Substitutions in a nanobody designed against a MerR family regulator

The target was a MerR family transcriptional regulator from Spirochaetales, possibly a single domain of it.

Target sequence: MTYSIGEVEELTGIKAHVLRYWEEVVPGFSPQKDLGGRRTYTQREVEIIFRLKYLINEKKFTAEGAGQQILEESQALEENADLIRQIHEARSELADTYLKLKRLSQACGQSAHTDSSEPQQHSSDA

Starting nanobody, numbered sequentially along the chain: QVQLVESGGGLVQAGGSLRLSCAVSGRTPDTYAVGWFRQAPGKEREFVATIFWKNGFTLYADSVKGRFTISRDTAKNMVFLQMNSLKIEDTALYYCAVGLSPEYSGVYGARDYDYWGQGTQVTVSS

Modelled complex:
């Protein structure tokens, strides 16, 4: 779904010349143009416009500062999602390893104690 | 005078789903947006989602994107929040709010909304 500049003005209350100014100063905010050369805005771009409006008018950011804040938020979310995925994979691998070690310990009967005549082969589980 | 009645809260297990409803009554000729906010004990009220009444455009907090869906029934003056894949950190008192004017710069802040319901409790257990 795409929106015209007029639809965005009506929805957001941000005048077209302000939207064009934001395009010039906000990193990563560059709406596409249709076959007639008119700006079209995606759902994500309209979300960015509402976020910019909030940061500038409510939180008193400059337009450049608001754009930088949005960029940093997007990068942090991507980095956190990747880190969270890596943590889940590592936790899954550790759980599998723990279960394998526990089964081996139970199969060898080393959970209680051993005679002095056997080599001591056991692991401590936490 | 605008009145808002939330319903649909309750106790649900993590990973589960819940659907909140907000009935909007009274004089609402110029409803601009209807939003959901939440407040956990000891924390500030936080934006969750909003829907713009005229065209159905939706905005979400990053923490709920992909899990929560806001929708409206304009004939019944109702707004819904479908909450899927619920997490323990989603536990909060959920408020429905109506904003009548785009004069303020966004919909992310509580000050952008003119009328509030009493809230419905959502509790997510493990």
């Amino acid at each position: 779904m795409t929106y015209s500049i007029g639809e965005v003005e009506e929805l957001t209350g941000i005048k077209a010349h302000v939207l064009r100014y934001w395009e010039e100063v906000v990193p990563g905010f560059s709406p596409q143009k249709d076959l007639g050369g008119r700006r079209t805005y995606t759902q994500r771009e309209v979300e960015i416009i509402f976020r910019l409006k909030y940061l500038i008018n409510e939180k008193k950011f400059t337009a450049e500062g608001a754009g930088q804040q949005i960029l940093e938020e997007s990068q942090a979310l991507e980095e956190n999602a990747d880190l969270i995925r890596q943590i889940h994979e590592a936790r899954s691998e550790l759980a599998d390893t723990y279960l394998k070690l526990k089964r081996l310990s139970q199969a060898c009967g080393q959970s209680a104690h051993t005679d002095s005549s056997e080599p001591q082969q056991h692991s401590s589980d936490a | 005078q605008v009145q808002l009645v939330e319903s649909g809260g309750g106790l649900v297990q993590a990973g589960g789903s819940l659907r909140l409803s907000c009935a909007v009554s009274g004089r609402t000729p110029d409803t601009y947006a209807v939003g959901w906010f939440r407040q956990a004990p000891g924390k500030e009220r936080e934006f969750v989602a909003t829907i713009f009444w005229k065209n159905g455009f939706t905005l979400y907090a990053d923490s709920v994107k992909g899990r929560f869906t806001i929708s409206r029934d304009t004939a019944k003056n109702m707004v819904f929040l479908q909450m899927n894949s619920l997490k323990i950190e989603d536990t909060a008192l959920y408020y429905c709010a109506v904003g009548l004017s785009p004069e303020y710069s966004g919909v992310y802040g509580a000050r952008d909304y003119d009328y509030w319901g009493q809230g419905t409790q959502v509790t997510v257990s493990s």

None of these binders was made or assayed, so every structure and binding effect is a computed prediction.

T31I, in the binder's CDR1, was predicted to be advantageous. Neither the threonine nor the more hydrophobic isoleucine kept a steady contact with the target, so the contacts did not explain the gain. This candidate became the incumbent, the best design so far and the basis for the next substitution.

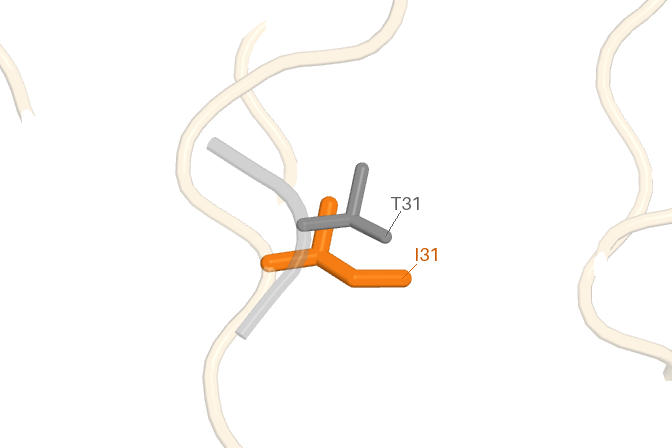
T31I is shown with the old side chain in gray and the new one in orange, with no target residue, blue in these close-ups, near enough to be drawn. Each close-up shows one of several predicted models, with close polar atoms joined by dashes; only those that persist from model to model count as bonds in the text.

F57D, in CDR2, was predicted to be severely damaging. The phenylalanine had rested against target residues Y3, L11, Q43, V46 and F50, a largely hydrophobic patch. With aspartate, the model could not place the binder reliably. A short, charged side chain is costly to bury and probably could not replace the ring. F57 was kept.

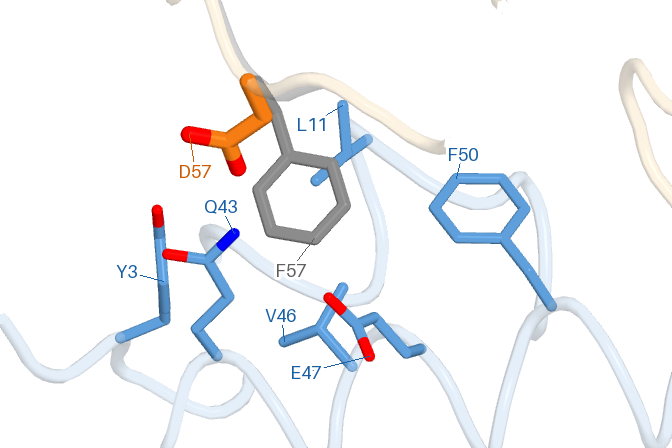
F57D is shown with the variant laid onto the earlier design's pose, among target Y3, L11, Q43, V46, E47 and F50.

With L59V, also in CDR2, the modelled interface deteriorated. Leucine had lain against target E47 and F50, whereas valine made no lasting contact, presumably because it is one carbon shorter. Elsewhere, binder V107 gained contact with target F50 and binder S105 lost contact with target Y54. The incumbent stood.

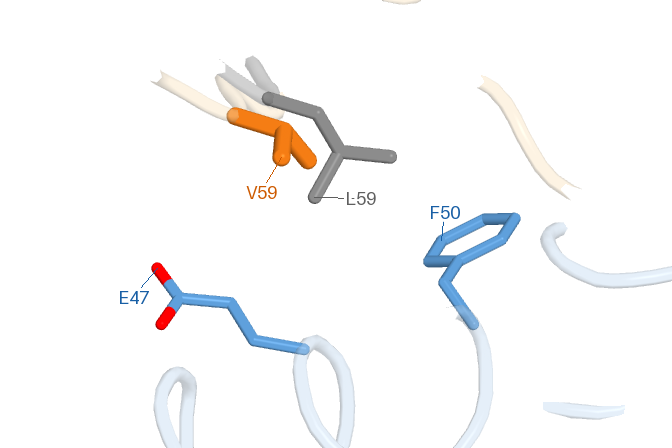
L59V is shown beside target E47 and F50.

The candidate F52Q/S105G/R111S was far less likely to bind, by the model. In the incumbent, F52 in CDR2 touched target L11 and F50, while in CDR3, S105 touched target Y54 and R111 formed a salt bridge with target E58. The candidate had no dependable binding geometry. Losing hydrophobic contact or the charge pair could have mattered, but no single substitution could be blamed, and all were discarded.

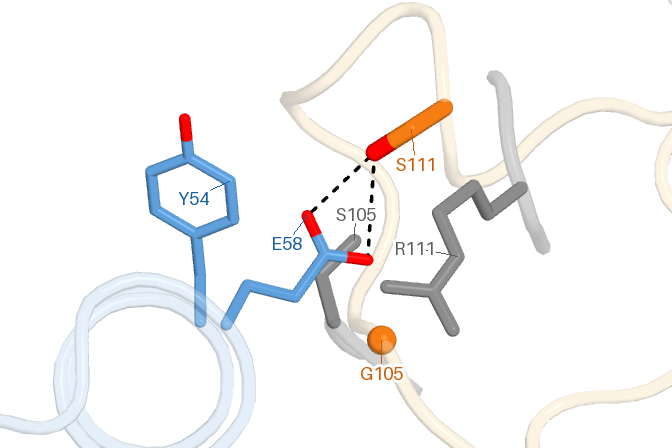
S105G and R111S are shown with target Y54 and E58.

F52I was predicted to strengthen binding. Isoleucine met the same target residues as phenylalanine, L11 and F50, so a ring was not needed here. Binder N55, F57 and V107 gained contacts with target L11, E47 and F50, respectively, while the S105 contact and the R111 salt bridge were lost. The smaller hydrophobic side chain may have let its neighbors settle closer to the target. F52I joined T31I in the incumbent.

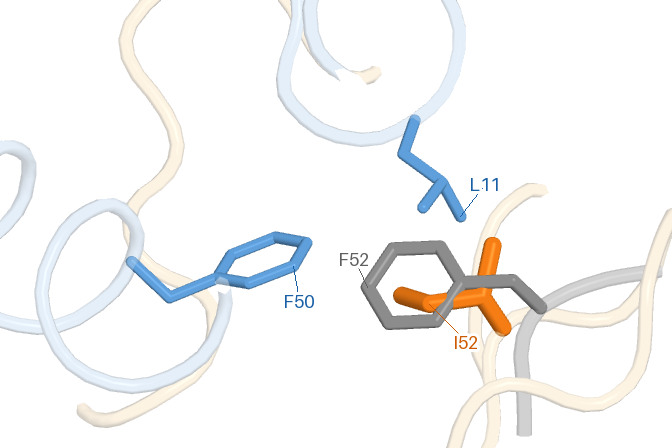
F52I is shown next to target L11 and F50.

The modelled interaction got much weaker with V107Y, in CDR3. Valine had sat against target F50, but tyrosine found no stable contact. The larger side chain probably did not fit the space beside that ring, and valine stayed.

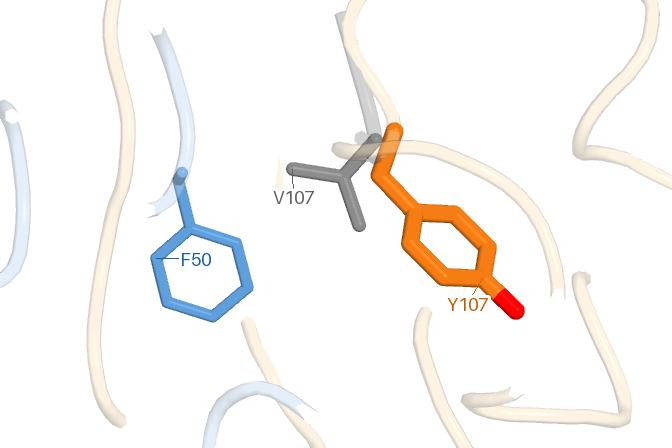
V107Y is shown beside target F50.

Y32R, in CDR1, was predicted to weaken binding sharply. Tyrosine had made a hydrogen bond to the backbone of target L11, and arginine held no steady contact. Binder Y104 gained contact with target G13, but binder P102 lost a backbone hydrogen bond to target K53. Arginine can donate hydrogen bonds too, which suggested that the placement provided by the rigid tyrosine ring mattered. The substitution was dropped.

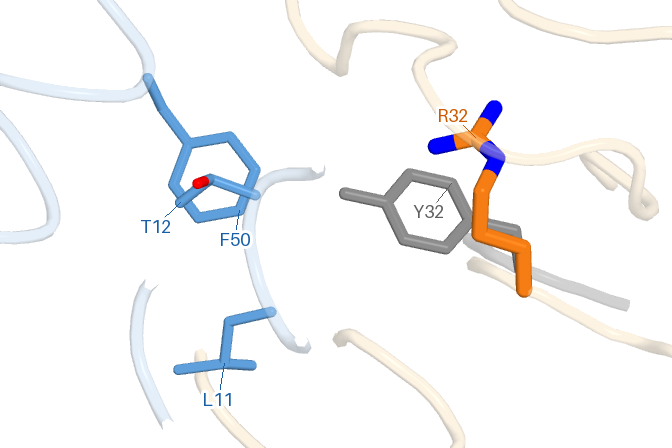
Y32R is shown near target L11, T12 and F50.

Under I52T/F57W/Y108L, the modelled interface deteriorated greatly. All three original residues had touched target F50: I52 also met target L11, F57 covered its broad patch, and Y108 in CDR3 also met target R51 and Y54. No reliable placement was found for the candidate. Changing polarity, size and shape together around F50 may have spoiled the fit, though the individual effects could not be separated. The incumbent remained.

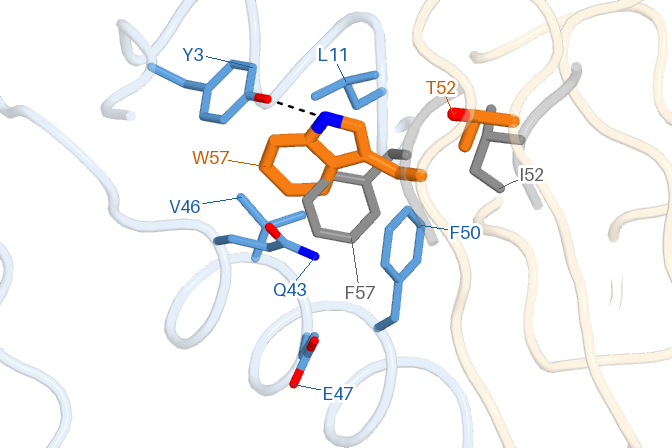
F57W and I52T are shown with target Y3, L11, Q43, V46, E47 and F50.

F57Q left the binder far less likely to bind, by the model. Where phenylalanine had contacted target Y3, L11, Q43, V46, E47 and F50, glutamine left the whole arrangement uncertain. Glutamine is neutral, so charge alone seemed unlikely to explain the earlier aspartate result. It was not adopted.

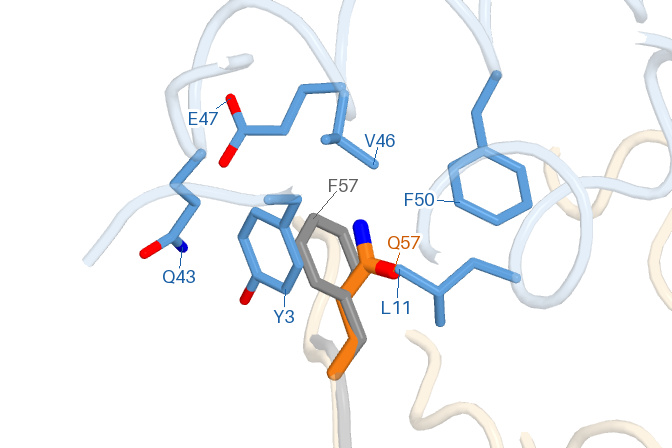
F57Q is shown with the variant laid onto the earlier design's pose, among target Y3, L11, Q43, V46, E47 and F50.

F57L was predicted to be highly damaging. Of the target residues that phenylalanine had covered, leucine reached only Q43. Hydrophobicity alone was apparently insufficient, and the single substitutions at this position together pointed to a need for a broad, flat ring. F57 again stayed.

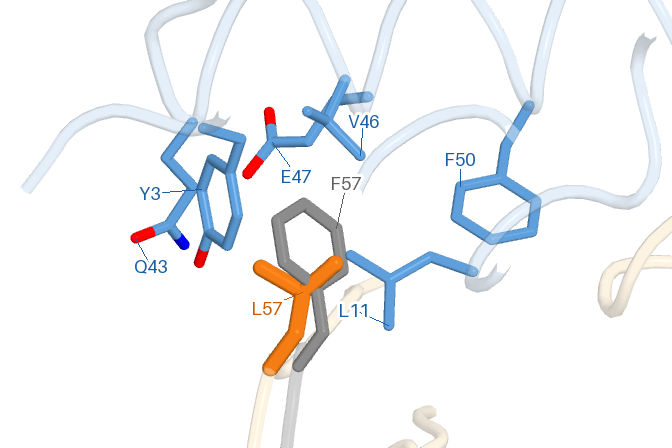
F57L is shown among target Y3, L11, Q43, V46, E47 and F50.

With G106R, in CDR3, the modelled interaction became far weaker. Glycine had only grazed target F50, K53 and Y54. Arginine lay against target K53, Y54, N57 and E58 and formed a salt bridge with E58, so the added contacts did not account for the result. The loop may have needed glycine's small size or backbone freedom to sit properly. Glycine was retained.

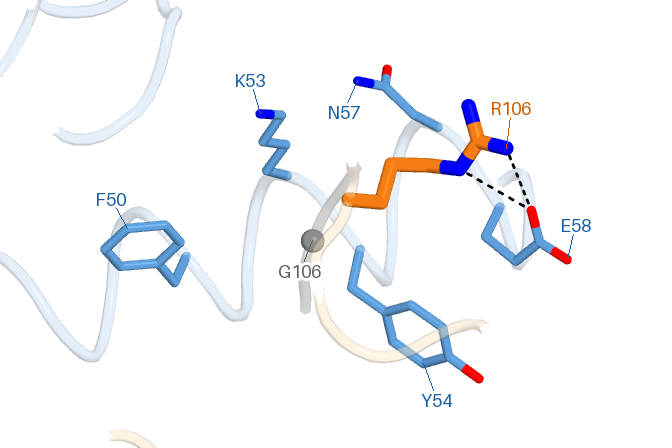
G106R is shown with target F50, K53, Y54, N57 and E58.

The modelled interface improved with N55K/L100E/S105G. In CDR2, K55 touched target L11 as asparagine had. In CDR3, position 100 had no steady contact before or after. S105 had by then only brushed target K53 and E58, whereas G105 made a backbone hydrogen bond to K53, and binder Y104 gained one to target N57. A more flexible loop may have allowed these bonds, but credit belonged to the set, particularly as S105G had also appeared in a damaging combination. All three were carried forward.

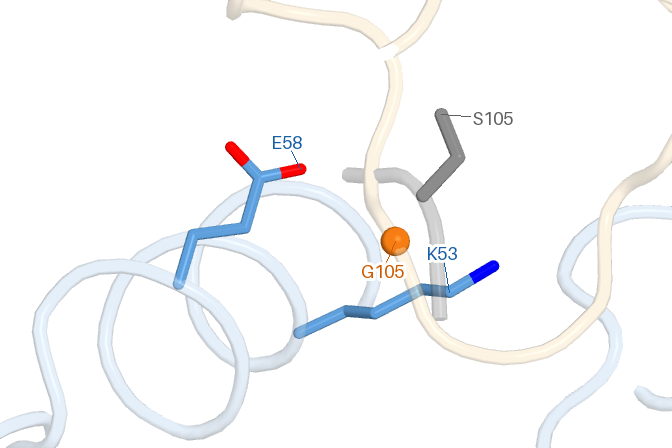
S105G is shown with target K53 and E58.

K54Y, in CDR2, was predicted to be advantageous. The lysine had paired with target E10 in the starting design but had no persistent contact in the incumbent. Tyrosine lay against target E7, E10 and L11, its ring plausibly covering the leucine and the nonpolar stems of the glutamates. Binder K55 traded its L11 contact for a salt bridge with target E7, binder Y32 gained side contact with L11, and framework K65 lost its salt bridge with target E47. This candidate became the incumbent.

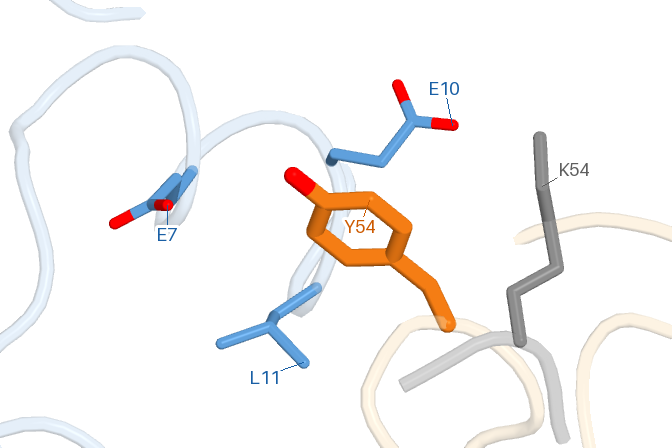
K54Y is shown beside target E7, E10 and L11.

Y54V/Y104W/G106L was predicted to weaken binding greatly. Binder V54 kept target E10 and L11 but no longer reached E7. W104 lacked the backbone hydrogen bond that Y104 had made to target N57. L106 pressed against target K53, N57 and E58, where glycine had only skimmed K53. This echoed G106R, although either of the other substitutions could have contributed. None was kept.

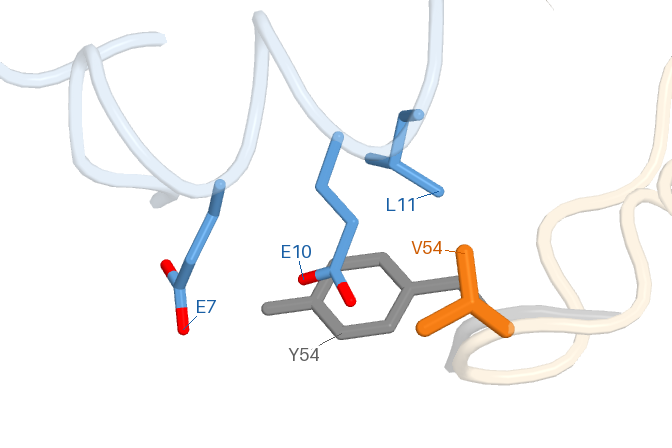
Y54V is shown beside target E7, E10 and L11.

D112H, in CDR3, was predicted to be tolerated, with essentially no change. Aspartate had sat near the like-charged target E58, and histidine formed a hydrogen bond to it instead. Relieving that apparent repulsion brought no clear gain, perhaps because solvent already screened it. The incumbent kept D112.

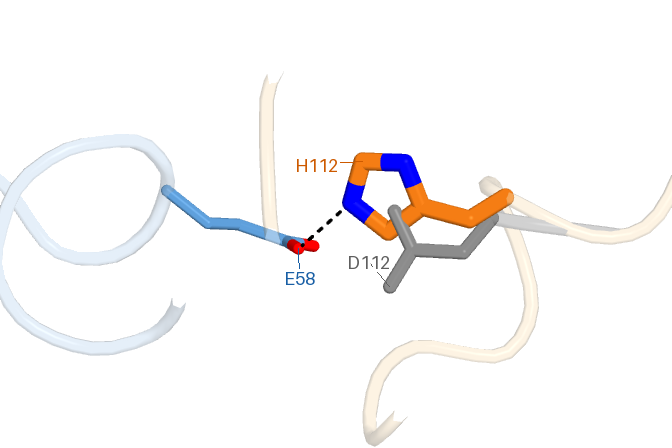
D112H is shown near target E58, with the old binder laid onto the new pose.

The best design overall carried T31I/F52I/K54Y/N55K/L100E/S105G. It had a confidently modelled interface and was far more likely to bind than the starting nanobody, by the model.

Final sequence: QVQLVESGGGLVQAGGSLRLSCAVSGRTPDIYAVGWFRQAPGKEREFVATIIWYKGFTLYADSVKGRFTISRDTAKNMVFLQMNSLKIEDTALYYCAVGESPEYGGVYGARDYDYWGQGTQVTVSS

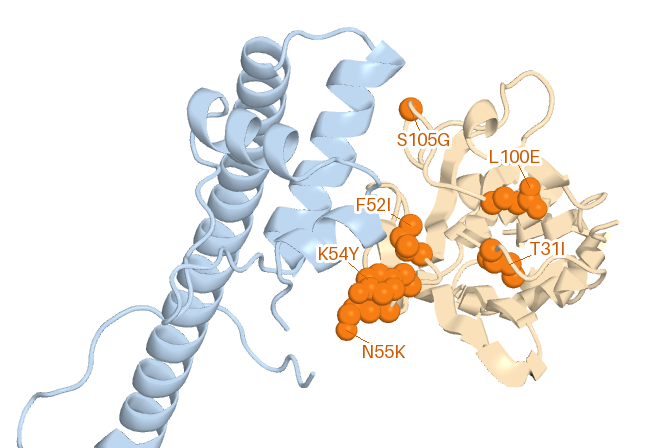
The whole final complex is shown with the target in pale blue, the binder in pale orange and the side chains that differ from the start as orange spheres.

For this target, the predictions favored a closely fitted hydrophobic surface around its L11 and F50. On the binder, that meant phenylalanine at 57, isoleucine at 52, leucine at 59 and a compact valine at 107, with Y108 covering target F50 and Y54, though Y108 was never changed alone. They also favored tyrosine at binder position 32, bonded to the target's L11 backbone, and at 54, against target E7, E10 and L11. Around this core, CDR3 made backbone hydrogen bonds to target K53 and N57, and binder K55 and R111 paired with target E7 and E58, although none of these was shown to be essential. The predictions argued against polar or smaller residues at binder position 57, shortening 59, arginine at 32, and bulk at 106 or 107, even where a larger side chain added contacts.